# Reading a nanobody interface on an archaeal DUF59 protein

A lone tryptophan marks this site on an archaeal DUF59 domain-containing protein. It sits on a strand, near a pair of arginines, a helix bearing alanines and leucines, and a partly acidic loop. How should a nanobody meet such mixed chemistry?

The target sequence: MSRKKRDYAARNLARILKERTDPHGYPMNDEGIVRRLTISDEGDVKMWLKPKMAHCPCCLHDMLLLKEEIGSQRGVSSVKFKIVDIPGSEEWDAALS

The starting nanobody: QVQLQESGGGLVQAGGSLRLSCAASGNILDNARYGWYRQAPGKEREFVAGIIEFILLRYADSVKGRFTISRDNAKNTVYLQMNSLKPEDTAVYYCAVEQRGEDYDAPPTYYWGQGTQVTVSS

Backbone model:
């Protein structure tokens, strides 16, 4: 498979996360928030996210905006978020699906 | 397996700069975390900096603003740019690769290089 599409996705994702902060001012390229990241050769992006607070409607809204922004980028075919390391992660997953 | 070879260490005066390189080979997963650790004589090995997918970054507080980790996926090489070096940065620096399987909760596998000496004179 060609990795050229993956390379576009990775570059765009790096740019977006480097310049973005969460609603509490933490950088989005920080491993404390984005716990894990995979990008397939087909441009399928999966991100494992830990919200700074378990009950944060503005954090959820920001993640929805982030998902849409990443999904519009050259090289990105799909975006899947998985919420980890907090209680109630399944409700977050449902809202972000 | 994964093999790691560090280079770029040496002797430098305080305030100076060095750039460490880590050449990686073997079956390395795309989502692997590359890290730099250091160990001074008589002290425990400590985390310095880490990078996942050349996108996600983490630094120890003691090096923030002075050190920069980067990765060249085309060469499968990770770099540590060390600026404003202090005598306290004197240590053997190790490159490491952390690989994780499909299970988020499963423990990772670590691979280590042999280390490269950095000595910062006052």
């Amino acid at each position: 498979m060609s990795r050229k599409k993956r390379d576009y996705a990775a570059r765009n994702l790096a740019r977006i996360l480097k310049e973005r902060t969460d609603p509490h001012g933490y950088p989005m390229n920080d491993e404390g928030i984005v716990r894990r990241l995979t990008i397939s050769d087909e441009g399928d992006v999966k991100m494992w996210l830990k919200p700074k607070m378990a009950h944060c409607p503005c954090c959820l809204h920001d993640m929805l905006l982030l998902k849409e922004e990443i999904g519009s980028q050259r090289g990105v075919s799909s975006v899947k978020f998985k919420i980890v390391d907090i209680p109630g992660s399944e409700e977050w997953d449902a809202a972000l699906s | 397996q994964v093999q790691l070879q560090e280079s770029g260490g040496g002797l430098v005066q305080a305030g100076g700069s060095l750039r460490l390189s880590c050449a990686a080979s073997g079956n390395i997963l795309d989502n692997a975390r590359y890290g730099w650790y250091r160990q001074a004589p008589g002290k425990e090995r400590e985390f310095v900096a880490g990078i996942i997918e050349f996108i996600l970054l983490r630094y120890a507080d003691s090096v923030k603003g002075r050190f920069t980790i980067s990765r060249d996926n085309a060469k499968n090489t990770v770099y540590l740019q060390m600026n404003s070096l202090k005598p306290e940065d004197t240590a053997v620096y190790y490159c490491a690769v952390e690989q994780r399987g499909e299970d988020y909760d499963a423990p990772p596998t670590y691979y280590w290089g042999q280390g490269t000496q950095v000595t910062v004179s006052s």

All structures and outcomes here are computed, and none has been measured. Numbering runs sequentially along each chain, without an antibody numbering scheme. Every substitution is in the binder, and each variant is compared with the current lead.

## E53Y/I55Y

In CDR2, E53 forms a salt bridge with target R6, while I55 rests on target A10, A14 and L37. What happens if both become tyrosine?

Predicted affinity falls sharply. The binder shifts, Y53 lies on L37 without the salt bridge, and Y55 keeps only A14. Lost charge pairing and poorer packing may both contribute.

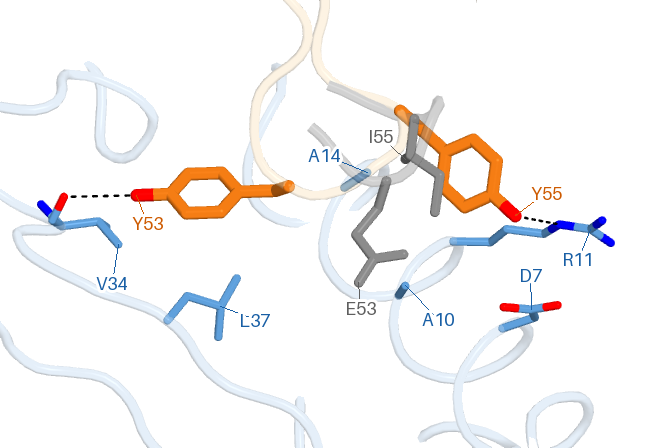
E53Y/I55Y near target A10, A14 and L37, with the old binder overlaid on the new pose: old side chains gray, new ones orange, target residues blue. Throughout, dashed lines are the polar contacts of just the one model drawn; some don't hold up in repeat predictions, and the text doesn't count them.

## E53A/L56S

Binder L56 lies against target N29, V34 and L37. Can it shrink to serine while E53, the partner of target R6, becomes alanine?

The variant ranks lower. In a shifted pose, A53 meets L37 and S56 only grazes N29. Salt bridges to target R6 and R3 both disappear, a plausible cost.

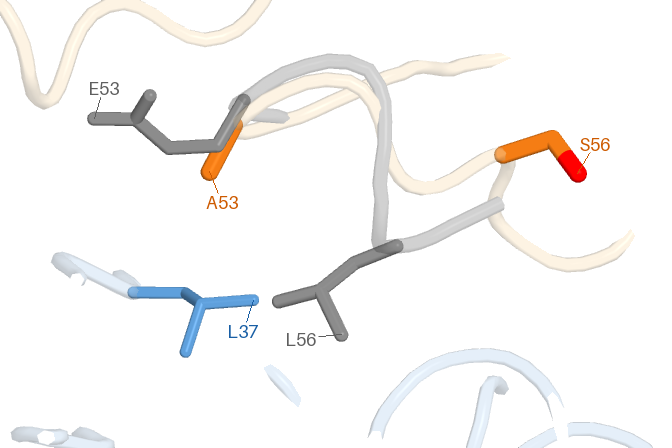
E53A/L56S near target L37, with the old binder overlaid on the new pose.

## I55F/L57T

Binder I55 covers target A10, A14 and L37, and L57 makes a backbone hydrogen bond with target N29. How do phenylalanine and threonine compare?

This pair is predicted to bind more tightly and becomes the current lead. F55 reaches L13 alongside A14 and L37, while T57 bonds to the backbones of both N29 and E31. The ring probably suits the nonpolar patch, though either substitution could explain the gain.

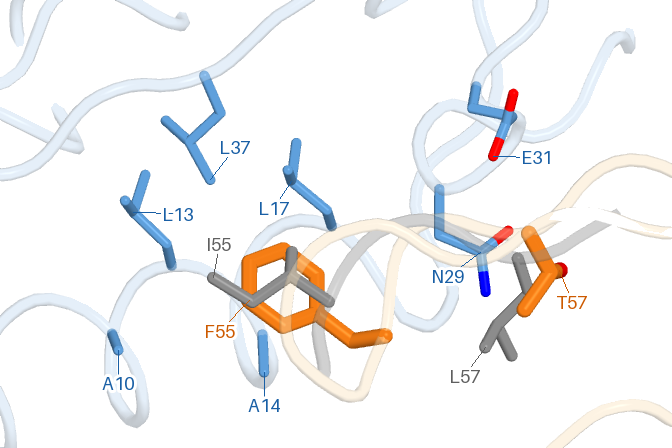
I55F/L57T among target L13, A14, N29, E31 and L37.

## F55N/Y104S

Binder F55 sits on target L13, A14 and L37. In CDR3, Y104 contacts target R35, W48 and V84 and hydrogen-bonds to D85. What if both rings become small polar groups?

The variant ranks far lower. No reliable pose emerges, perhaps because packing is removed from separate patches at once.

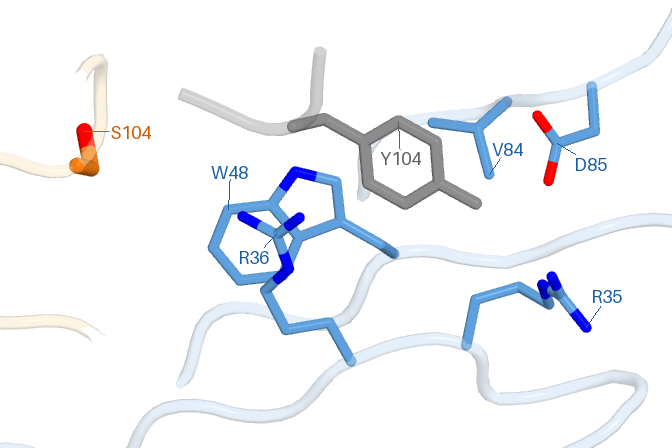
Y104S laid onto the earlier pose, beside target R35, W48, V84 and D85.

## D30E/F55L

In CDR1, binder D30 pairs with target R3 but also lies near the like-charged D41. What follows from lengthening it while leucine replaces F55 on target L13, A14 and L37?

Although both substitutions look conservative, they are predicted to be very damaging. The binder cannot be placed with confidence, so contacts offer no explanation.

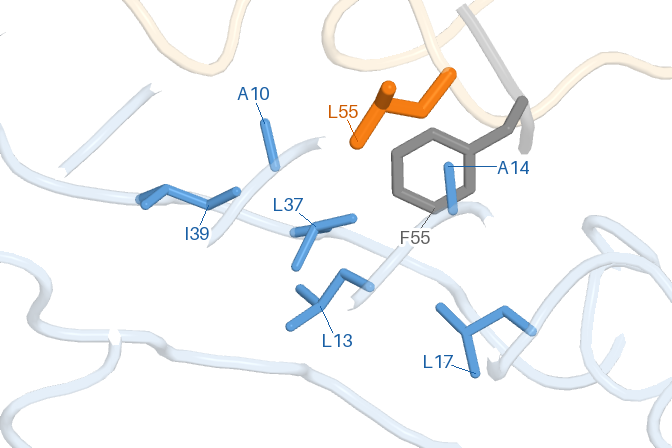
F55L near target L13, A14 and L37.

## I52R

Binder I52 only brushes target E31 and the stretch from V34 to L37. What would arginine do here?

Predicted affinity drops steeply. R52 hydrogen-bonds to the backbone of V34, but binder E53 loses target R6, and binder F54 leaves target A14. The long, charged side chain seems to displace its neighbours.

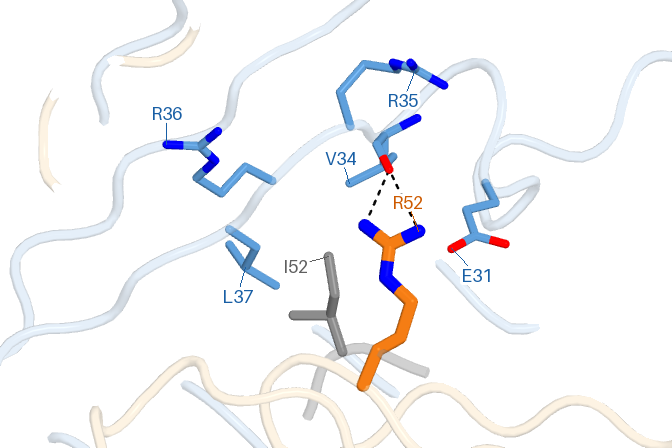
I52R beside target E31, V34, R35, R36 and L37.

## F55L

Now leucine alone replaces F55 on target L13, A14 and L37. Does it matter whether this hydrophobic residue is aromatic?

The variant is predicted to bind much more weakly. L55 touches A10 and A14 but misses L13 and L37, and binder T57 loses its bond to target N29. Shape and reach apparently matter beyond hydrophobicity.

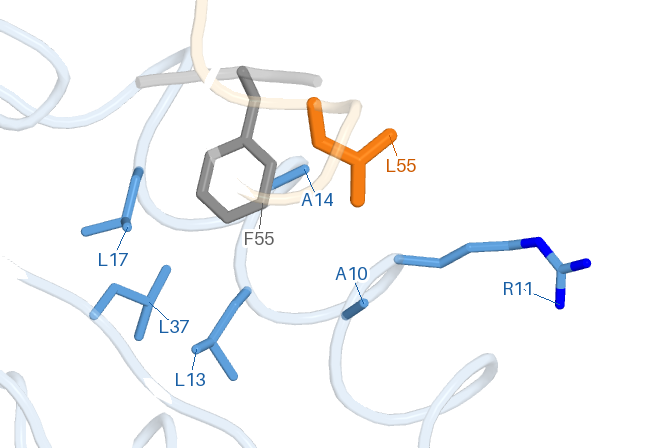
F55L among target A10, L13, A14 and L37.

## I51H/R100W

Binder I51 makes a backbone hydrogen bond to target E31, and R100 lies against target R36 despite their shared charge. How do histidine and tryptophan fare?

They rank far below the current lead. With no dependable pose, neither substitution can be singled out.

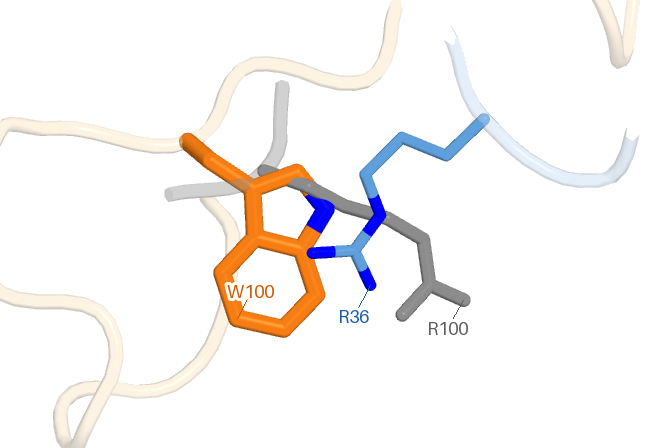
R100W laid onto the earlier pose, beside target R36.

## L56A/R100L

What if alanine replaces L56, which touches target N29, V34 and L37, while leucine replaces R100 beside target R36?

Predicted binding weakens greatly. L100 still meets R36, but A56 scarcely reaches N29. Any relief from charge repulsion may be outweighed by lost packing, or the arginine may itself be useful.

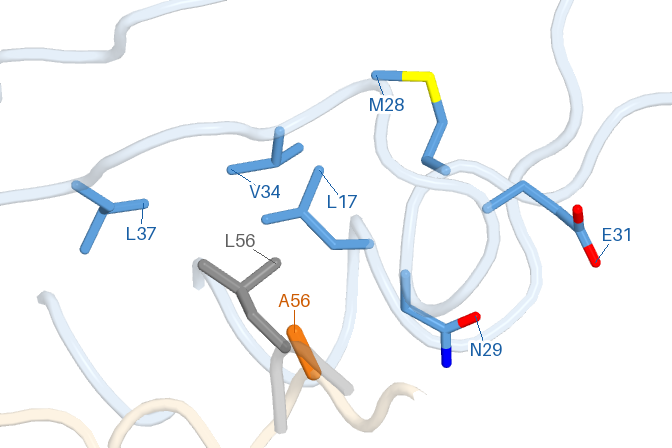
L56A near target N29, V34 and L37.

## F55S

Can serine stand in for F55 against target L13, A14 and L37?

The substitution is predicted to be severely damaging. S55 finds no stable contact, the binder shifts, and E53 loses target R6. Binder R33 gains hydrogen bonds to the target backbone, but these apparently cannot make up for the ring.

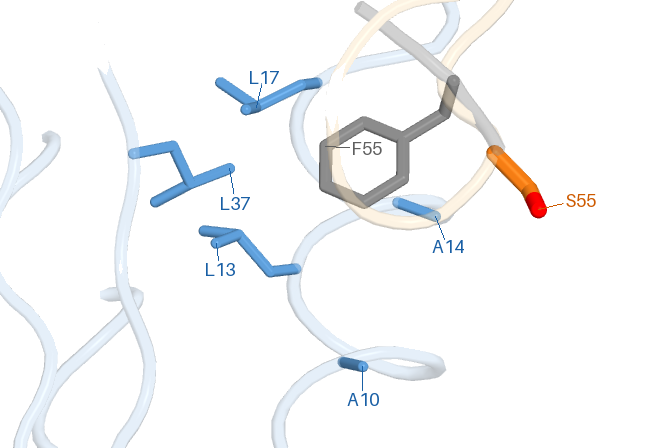
F55S near target L13, A14 and L37.

## D30E

Binder D30 pairs with target R3 and sits near target D41. What does one extra methylene do by itself?

Predicted affinity falls. E30 loses the salt bridge and merely skims L37 and T38, while binder T57 loses its backbone bonds to target N29 and E31. Aspartate's shorter reach seems to fit better.

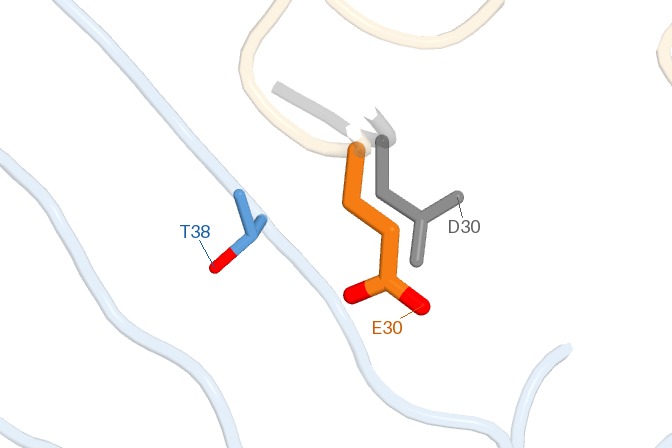
D30E near target T38, with the old binder overlaid on the new pose.

## I51K/I52F

Binder I51 bonds through its backbone to target E31, and I52 lightly touches target E31 and V34 to L37. Is there room for lysine and phenylalanine?

This variant ranks much lower. No convincing pose is found, so crowding is only a guess, though one consistent with I52R.

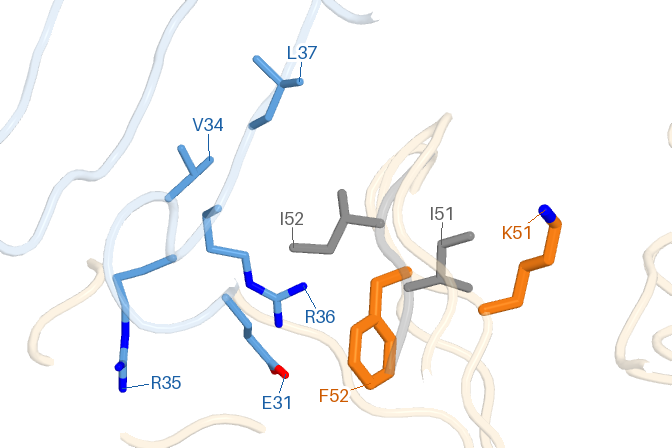
I51K/I52F near target E31, V34, R36 and L37.

## R33N/L56N

In CDR1, R33 forms a salt bridge with target E31, while binder L56 covers target N29, V34 and L37. Can asparagine serve in both places?

Predicted affinity falls a long way. The pose is unresolved; giving up a charge pair and nonpolar packing together may be the cause.

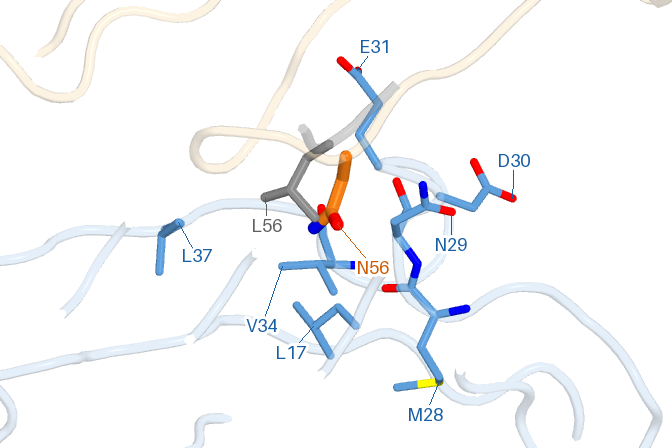
L56N laid onto the earlier pose, near target N29, V34 and L37.

## L56P/T57P

Binder L56 lies on target N29, V34 and L37, and T57 bonds to the backbones of target N29 and E31. What do consecutive prolines, rigid and lacking a backbone NH, do to this loop?

They are predicted to be advantageous, giving a new current lead. P56 touches N29, P57 has no steady contact, and the pose shifts. Binder F55 moves from the helix to target N29, while F54 gains target L37 and I39. A stiffer loop may favor this new division of labour.

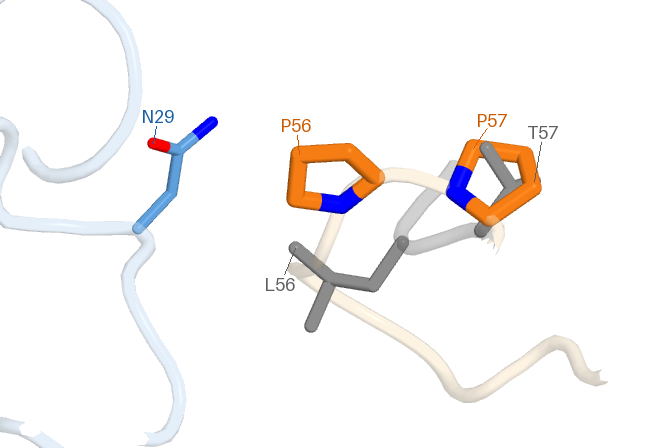
L56P/T57P beside target N29, with the old binder overlaid on the new pose.

## F55Y

Binder F55 now lies along target N29, D30, E31 and V34. How does an added hydroxyl sit in these more polar surroundings?

The variant is predicted to bind more weakly. Y55 keeps those contacts and hydrogen-bonds to the backbone of V34, while binder R58 gains a salt bridge with target E31. These contacts do not explain the decline.

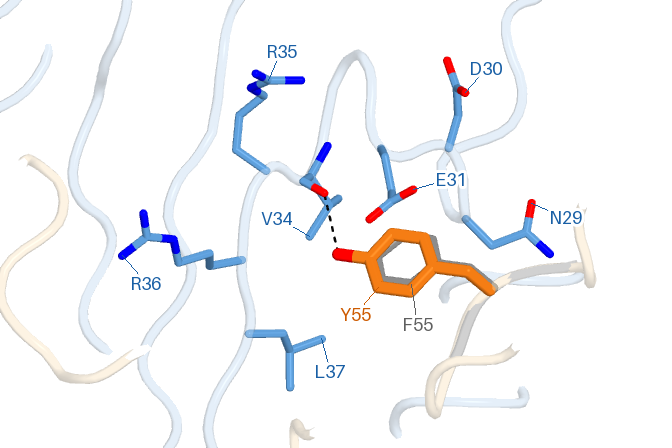
Y55 from F55Y beside target N29, D30, E31 and V34.

## P56K

Binder P56 touches just target N29. What changes with a flexible, positively charged lysine?

Predicted affinity rises, and this variant becomes the current lead. K56 makes a backbone hydrogen bond with N29 and lies against target D30. The restored backbone NH may help, as may a positive charge near the acidic loop, although no salt bridge appears there.

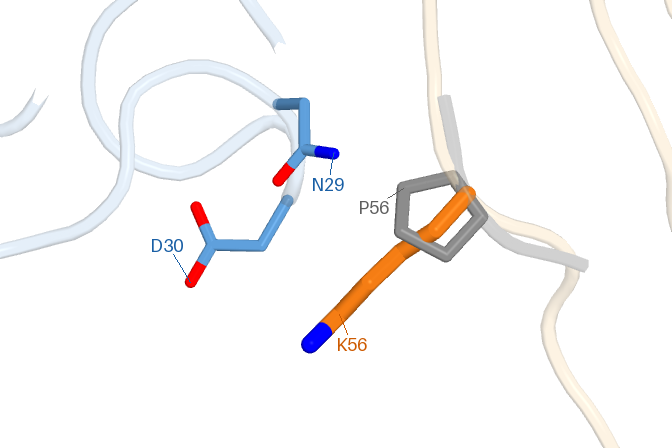
P56K beside target N29 and D30.

## E53W/R100Y

Binder E53 pairs with target R6, and R100 rests on target R36. Can aromatic rings replace both charges?

The variant ranks far lower. W53 meets L37 and I39, and Y100 stays on R36, but the R6 salt bridge is gone, along with that between binder D30 and target R3. The new packing probably cannot repay those losses.

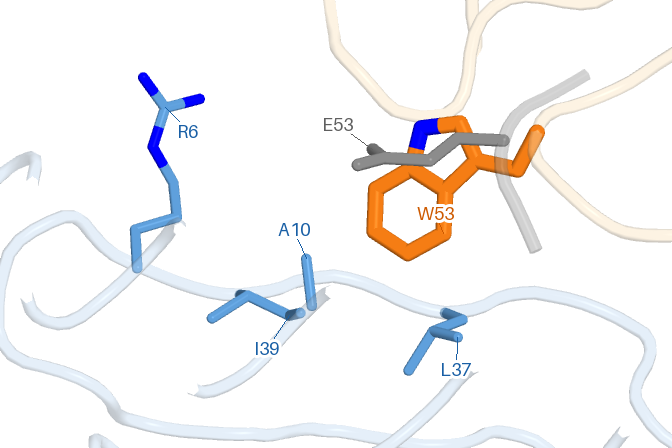
E53W near target R6, L37 and I39.

## Y104I

Binder Y104 spans target R35, R36, W48, V84 and D85, hydrogen-bonding to R36 and D85. Is isoleucine enough here?

Predicted binding is much weaker. I104 retains packing only on R36 and W48 and loses the hydrogen bonds. The broad ring and its hydroxyl both appear useful.

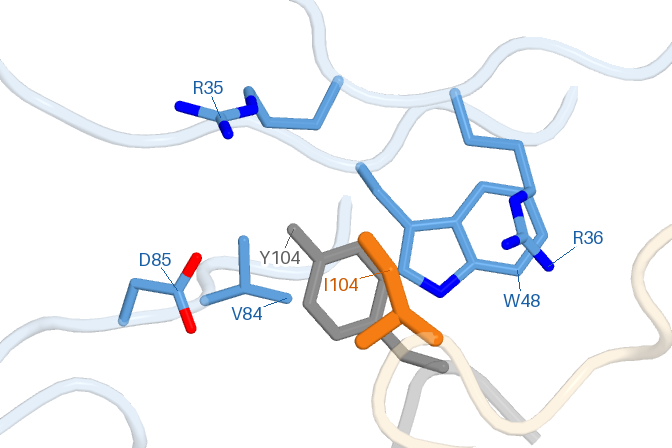
Y104I among target R35, R36, W48, V84 and D85.

## What the target wants

The best design carries I55F/L56K/L57P relative to the start. It ranks far higher, and its predicted interface is confident.

Its sequence: QVQLQESGGGLVQAGGSLRLSCAASGNILDNARYGWYRQAPGKEREFVAGIIEFFKPRYADSVKGRFTISRDNAKNTVYLQMNSLKPEDTAVYYCAVEQRGEDYDAPPTYYWGQGTQVTVSS

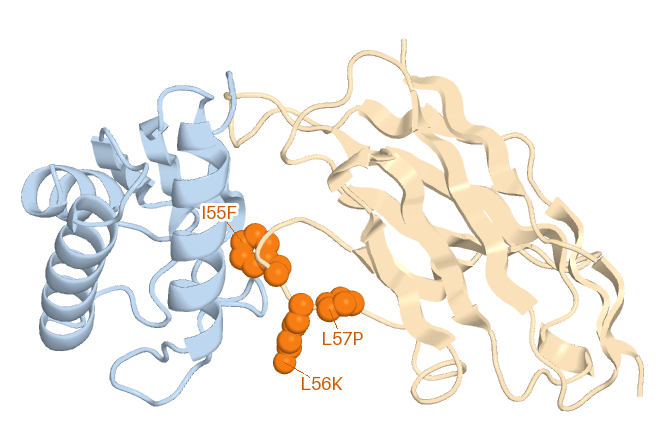
The final complex, with the target pale blue, the binder pale orange and side chains that differ from the start as orange spheres.

The predictions favor aromatic residues on separate patches. Binder Y104 covers the region around target W48 and bonds to D85. F54, never itself substituted, fills the nonpolar surface of target A10, L13, A14, L37 and I39. Phenylalanine is preferred at binder position 55, where it finally rests on target N29, E31 and V34. Beside it, K56 offers a backbone bond to target N29, and P57 may help shape the loop.

Charge pairs surround this packing: binder D30 with target R3 and R6, E53 with target R6, R33 with target E31, and E102 with target K46. The predictions favor a short acid at binder position 30 and, on the evidence of paired substitutions only, keeping E53, R33, I51 and even R100.

They argue against shrinking the aromatics at 55 or 104, adding a hydroxyl to F55, and putting a long or bulky side chain at 52. An extra hydrogen bond alone does not ensure tighter predicted binding, so each substitution is best judged by what it does to the whole interface.